# Mutating a minibinder against a Vibrionaceae single-stranded DNA-binding protein

Target, single-stranded DNA-binding protein from Vibrionaceae: MKNELLIEIFKENEVIDVFEGISQKNNKPFRMLSQIGYAHVGGKFPKEFKIPLQDGQPFWPAGKYLLGMNSLVVGMRGDLEIGREMFLIPANEHSPKS

Starting binder: MSELDRLLRRKLGKEEFEEFRNYVTENPLELFIAAANSPLISDFLFVYMTLKRWVEDGDEDPDIIDEAIDRAIALYREIIAEAQ

Folding the sequences together gives this model.
Amino acid sequence: MKNELLIEIFKENEVIDVFEGISQKNNKPFRMLSQIGYAHVGGKFPKEFKIPLQDGQPFWPAGKYLLGMNSLVVGMRGDLEIGREMFLIPANEHSPKS
Amino acid sequence: MSELDRLLRRKLGKEEFEEFRNYVTENPLELFIAAANSPLISDFLFVYMTLKRWVEDGDEDPDIIDEAIDRAIALYREIIAEAQ
């Protein structure tokens, strides 16, 4: 509830944003993939948020999401660390539950 | 120590690398939340998480990885400068 990261993805964001660049040292090309979402962090308007995507990963469909705990990894001392992927879990607050 | 950690330590030096490690491991959920409030932190996380993947999978060019490490360090230093 509080301190949760709610990310909203709109229909306009159902697209993979491709950042392309070229190495300054060897002119080899590279690509970094993301999807734009909007984080609800308590202000009047949601904030643009970059969601990293892997090669071959489909974009997230429009909807509301929470940050999945598997976006963090357990380090050598049992501490949580930032992982290499961002996972989202659908935020279905009106879904029927027993 | 991960390979990404070794590459970062080489560029930052021992003292600054320990500060960097504390920043990214102290409270990672709060770091994701902070990124929602800061385009600078959002950009840093995007580059840093991409670097983790590139280094772990071993399928990106070493010069590209080196340049991305420089970018992540520049972003980190800007974040720390703003916090002071």

All structures and effects on binding below were computational predictions, not measurements.

## Trial 1: M49L+I64S

Against the starting design, the first baseline, M49L+I64S was predicted to make a far poorer binder. Binder M49 in helix 4 had rested against target I82, R84, E85 and M86, and I64 in helix 5 against target K28 and F30. The variant could not be placed reliably on the target. Leucine's shorter reach or serine's lack of hydrophobic bulk could have been responsible.

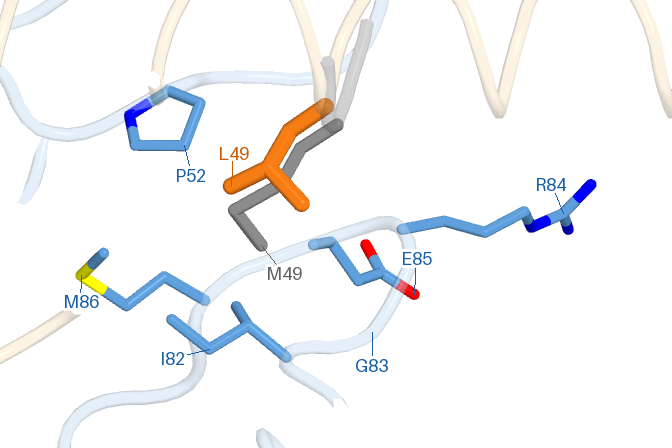
M49L near target I82, R84, E85 and M86, with the old side chain gray, the new one orange and target residues blue. Each close-up shows one of several predicted models, with close polar atoms joined by dashes; the text counts only contacts that most of the models share.

## Trial 2: R21Y+F32K

Following R21Y+F32K, the modelled complex was less stable. In helix 2, R21's salt bridge to target E81 gave way to a tyrosine that only grazed R77. In helix 3, F32 had nestled against target L67, L72, I82 and M86, whereas lysine found no lasting partner. The binder shifted, and its P28 and L31 lost contacts too. A charge facing that hydrophobic patch was a plausible cause.

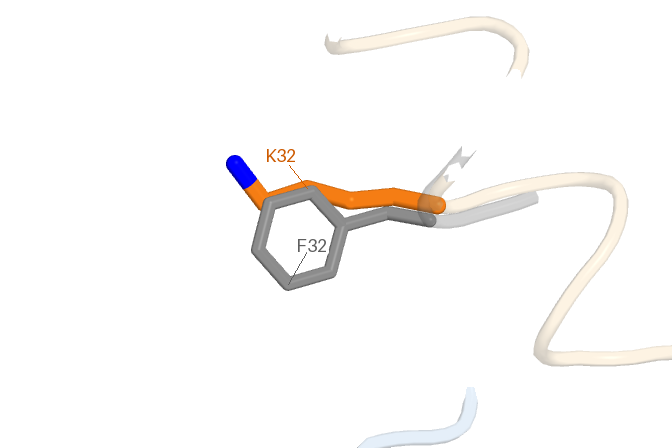
F32K, with the old binder laid onto the new pose and no target residue near enough to draw.

## Trial 3: A36L+E67D

Under A36L+E67D, the predicted interaction was strongly disfavoured. Leucine in helix 3 kept alanine's contact with target F49 but traded V41 for I7 and A39. In helix 5, E67 had hydrogen-bonded to target S23 and the backbone of Q24 and K25. The shorter aspartate kept the S23 bond and paired with K25's charge, but lost the backbone bonds. That loss, crowding at 36, or both may have mattered.

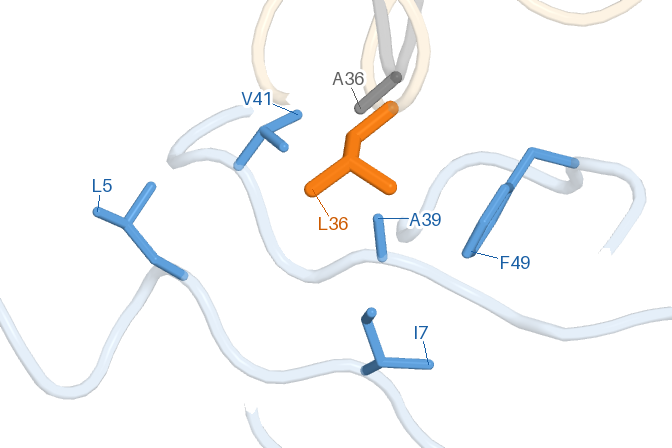
A36L among target L5, I7, A39, V41 and F49.

## Trial 4: F46N+I69L

F46N+I69L was predicted to leave binding about unchanged. F46 in helix 4 had covered target M32, L33, S34, K50 and P52, while asparagine reached only M32 and K50. Neither residue at 69, in helix 5, engaged the target. Binder W54 picked up target F30, perhaps compensating, but the ring at 46 seemed less important than its footprint suggested. Neither mutation was kept.

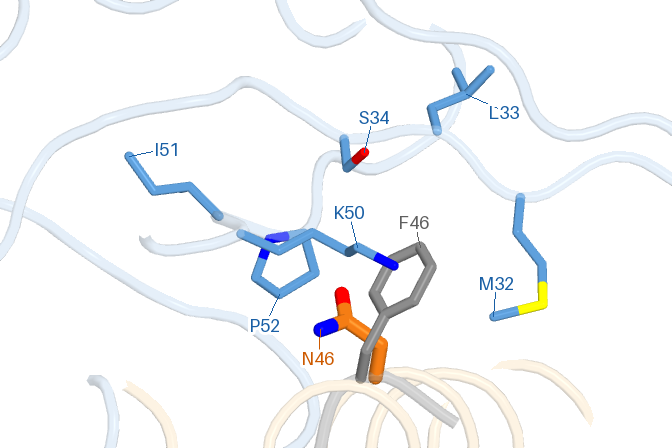
F46N beside target M32, L33, S34, K50 and P52.

## Trial 5: R21Y+A68Q

Following R21Y+A68Q, the computed complex was more stable, and this became the baseline. Y21 gave up the salt bridge to target E81, lying instead against R77 and D79 and hydrogen-bonding to D79. In helix 5, A68 had made no lasting contact, but glutamine extended to target F30 and M32. Both changes offered new surface to bury. R21Y had also been in trial 2, which pointed to F32K as the problem there.

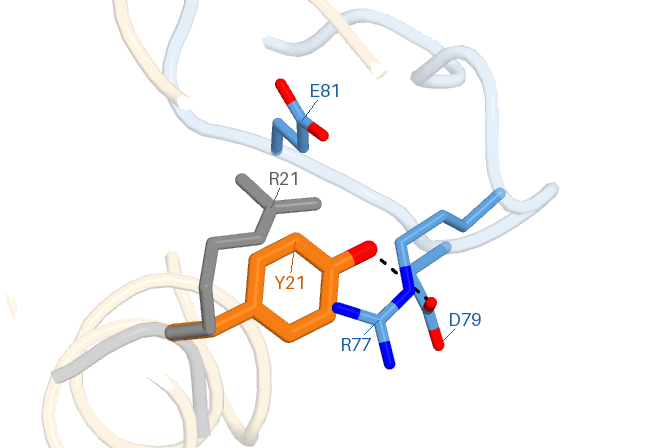
R21Y near target R77, D79 and E81.

## Trial 6: Y21R+N37E

Under Y21R+N37E, the modelled interaction was essentially unaffected, so the baseline stayed. The restored arginine swapped the contacts with target R77 and D79 for its old E81 salt bridge. In helix 3, N37 had skimmed target V41 and K47, and glutamate settled against V41. This hinted that Q68 had supplied much of the previous gain, although E37 could have masked a cost of losing tyrosine.

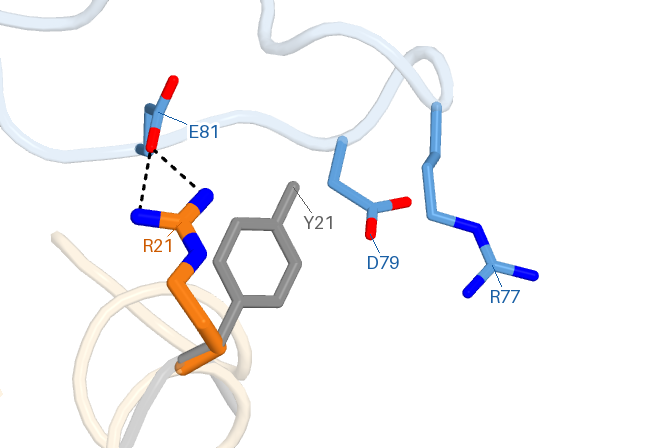
Y21R near target R77, D79 and E81.

## Trial 7: F17L+R53Y

Against the baseline, F17L+R53Y was predicted to bind about equally well and was not kept. F17 in helix 2 had only brushed target R77, and leucine made no lasting contact. In helix 4, tyrosine preserved R53's packing against target Q54 and R84 and added a hydrogen bond to the D55 backbone, while binder Y21 lost hold of target D79. A positive charge at 53 appeared dispensable.

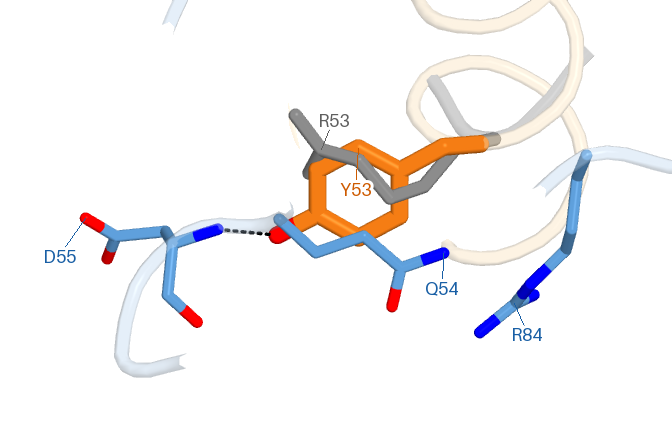
R53Y beside target Q54, D55 and R84.

## Trial 8: D43I+R53H

Following D43I+R53H, the predicted complex was much less stable, with no dependable binding pose. Isoleucine in helix 4 could not form D43's salt bridge to target K50, and histidine may have been too short to reproduce R53's contacts with Q54 and R84. Since tyrosine had been tolerated at 53, I would suspect the lost acid first, though the two effects were not separated.

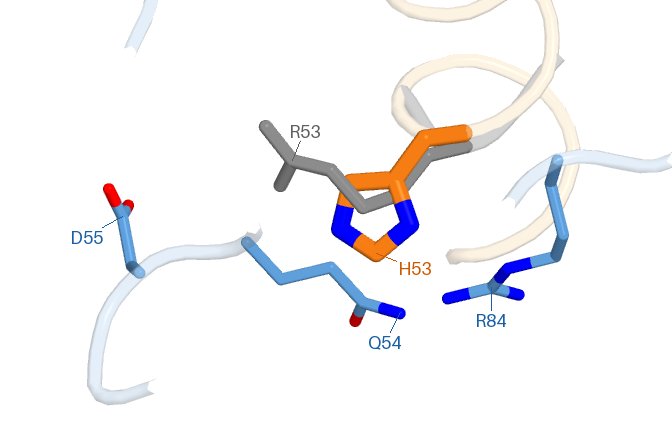
R53H near target Q54, D55 and R84, with the variant laid onto the baseline's pose.

## Trial 9: F32D+K52Q

Under F32D+K52Q, the computed interaction was heavily disfavoured, and the binder's position became uncertain. Aspartate put a charge where F32 had met target L67, L72, I82 and M86. K52 in helix 4 had formed a salt bridge with target E81, bonded to the I82 backbone and leaned on I82 and R84, and neutral glutamine could not replace that charge pair. The result echoed F32K, but either mutation could have contributed.

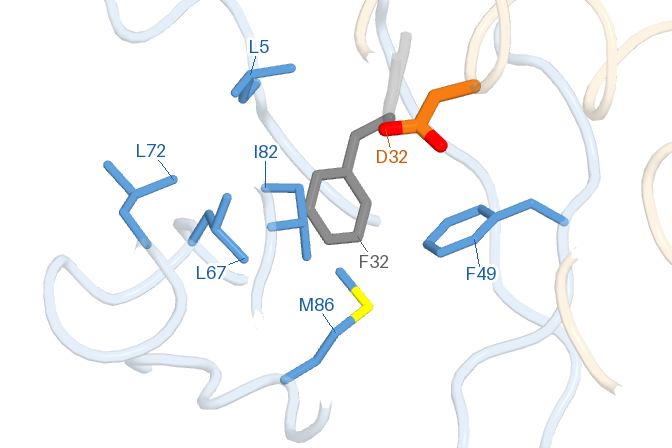
F32D among target L5, F49, L67, L72, I82 and M86.

## Trial 10: F32L+A36L

F32L+A36L was predicted to give a poorer binder than the baseline. L32 retained only target I82, losing L67, L72 and M86, so hydrophobicity alone apparently could not replace the ring. L36 added target A39 and K47 to alanine's V41 and F49, yet the extra contacts did not rescue the design. Both variants carrying A36L had now fared worse, though each included another suspect mutation.

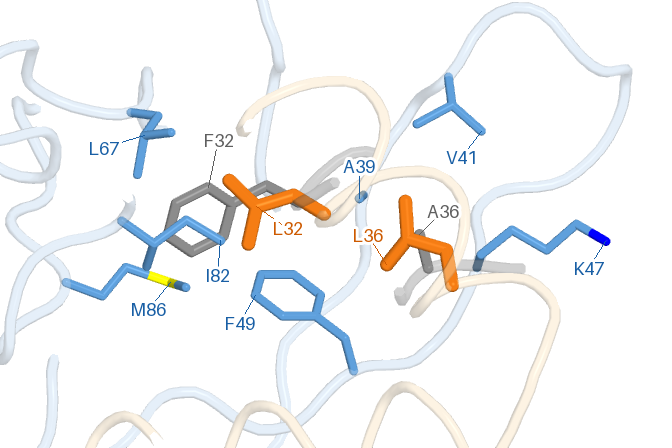
F32L+A36L near target A39, V41, K47, F49, L67, I82 and M86.

## Trial 11: D5E+M49R

Following D5E+M49R, the modelled complex lost stability. Position 5 in helix 1 remained an acid close to target E81, leaving that like-charge pairing unresolved. R49 kept target I82 and R84 and bonded to the G83 backbone, but lost methionine's contacts with P52, E85 and M86. Together with trial 1, this suggested that the site suited a flexible, unbranched, nonpolar side chain.

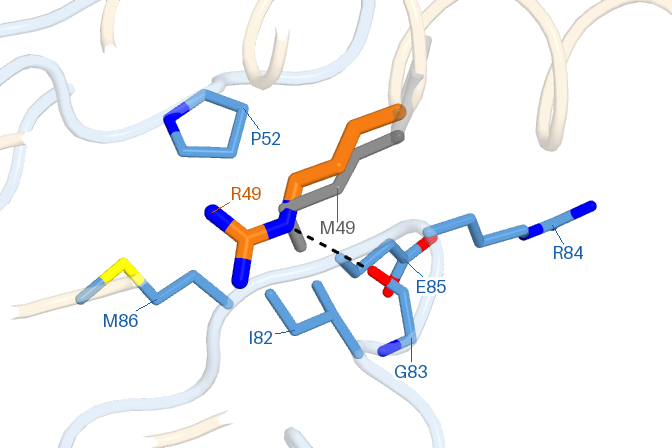
M49R among target P52, I82, G83, R84, E85 and M86.

## Trial 12: W54M+D63Y

Under W54M+D63Y, the predicted interaction was disfavoured. Methionine in helix 4 still touched target M32, as tryptophan had. In helix 5, tyrosine stayed against target K25 but lost D63's hydrogen bond to N26, and binder E67 lost its bond to the K25 backbone. A looser hold on this polar loop was a reasonable explanation, although the smaller side chain at 54 may also have cost something.

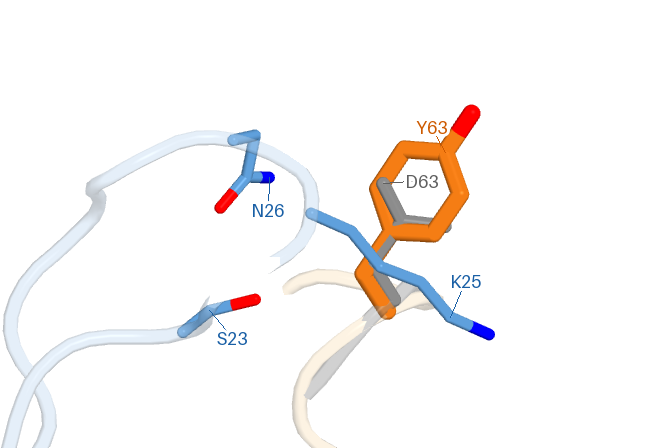
D63Y beside target S23, K25 and N26.

## Trial 13: D57M+I64V

Against the baseline, D57M+I64V left predicted binding roughly unchanged and was dropped. Methionine in helix 4 replaced D57's salt bridge to target R84 with simple packing. Valine kept target F30 but lost S23 and K28, and binder D61's salt bridge to K28 disappeared too. Those salt bridges seemed expendable, perhaps because exposed ion pairs compete with water.

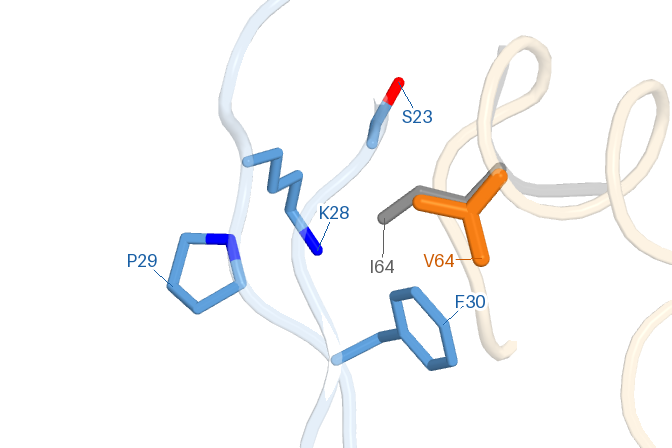
I64V near target S23, K28, P29 and F30.

## Trial 14: N22R+T50N

Following N22R+T50N, the computed complex gained stability, making this the new baseline. Position 22 in helix 2 had no lasting target contact before or after. In helix 4, asparagine lay against target M32 just as threonine had. The contacts did not explain the gain, and neither mutation could be credited individually.

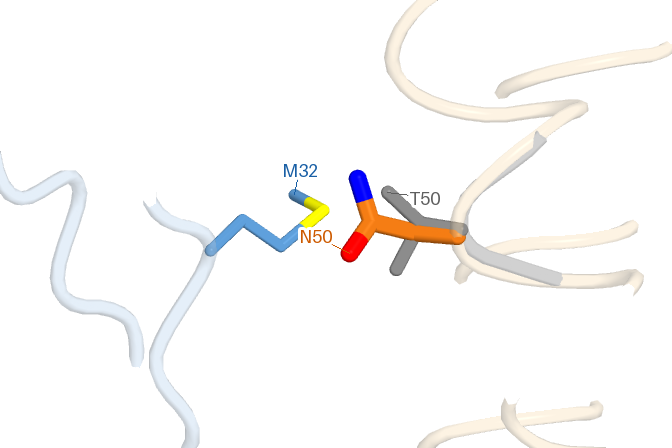
T50N beside target M32.

## Trial 15: N37Q+S42Q

Under N37Q+S42Q, the modelled interaction was favoured, and both mutations joined the baseline. Position 37 exchanged a hydrogen bond to target K47 for packing against V41 and a bond to its backbone. S42 in helix 4 had scarcely reached target K50, whereas glutamine bonded to the backbone of E48 and K50 and lay against F49 and K50. Glutamine's length probably let its amide reach unsatisfied backbone groups along this strand and the nearby loop.

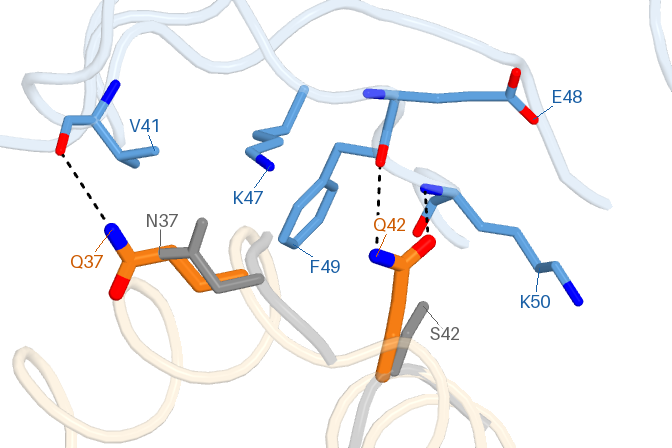
N37Q+S42Q along target V41, K47, E48, F49 and K50.

## Trial 16: Q42H+I64F

Q42H+I64F was predicted to make a poorer binder, so the baseline stood. Histidine kept the packing against target F49 and K50 and the K50 backbone bond, but lost the bond to E48. Binder Q37 also lost its bond to target V41. F64 touched target F30 but no longer K28. Since valine had lost K28 without evident harm, the missing hydrogen bonds looked the likelier cause, though phenylalanine's bulk remained a possibility.

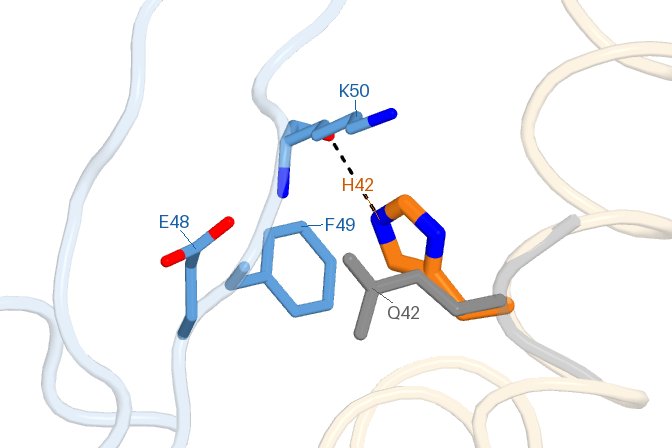
Q42H beside target E48, F49 and K50.

## What this target wants from a binder

The best design came from trial 15 and carried R21Y+N22R+N37Q+S42Q+T50N+A68Q. It had a confidently modelled interface and was predicted to bind far better than the starting design.

Final binder: MSELDRLLRRKLGKEEFEEFYRYVTENPLELFIAAAQSPLIQDFLFVYMNLKRWVEDGDEDPDIIDEQIDRAIALYREIIAEAQ

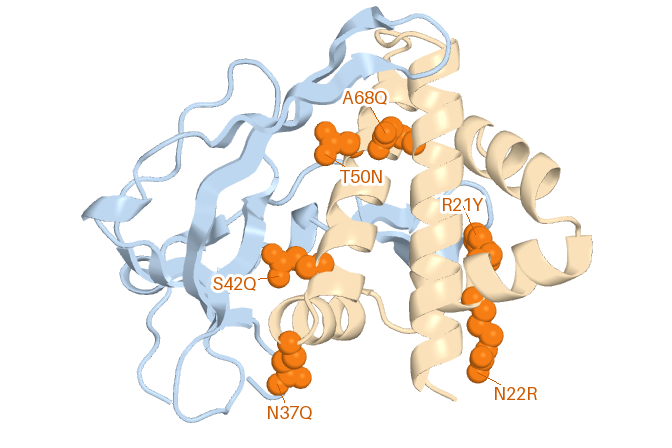
The final complex, with the target pale blue, the binder pale orange and the mutated side chains as orange spheres.

Every trial changed two positions, so preferences at single positions were inferences. The predictions favoured a hydrophobic centre, with binder F32 against target L67, L72, I82 and M86, M49 against P52, I82 and M86, and a small A36 beside V41 and F49. Variants with a charge at 32 or 49, or leucine at any of the three, all fared worse.

Around that centre, they favoured polar side chains with enough reach: binder Q37 and Q42 for the target backbone at V41, E48 and K50, and Q68 for the surface of F30 and M32. Keeping binder D63 and E67 on the target's S23 to N26 stretch also looked preferable, as did the salt bridges from D43 to target K50 and from K52 to target E81.

There was more freedom elsewhere. Binder position 21 accepted tyrosine or arginine, and F46N, R53Y and D57M each appeared in variants with little predicted change. Position 64 tolerated isoleucine or valine against target F30, while serine and phenylalanine appeared only in poorer designs. R22 and N50 were worth keeping as a pair, although their predicted benefit remained unexplained.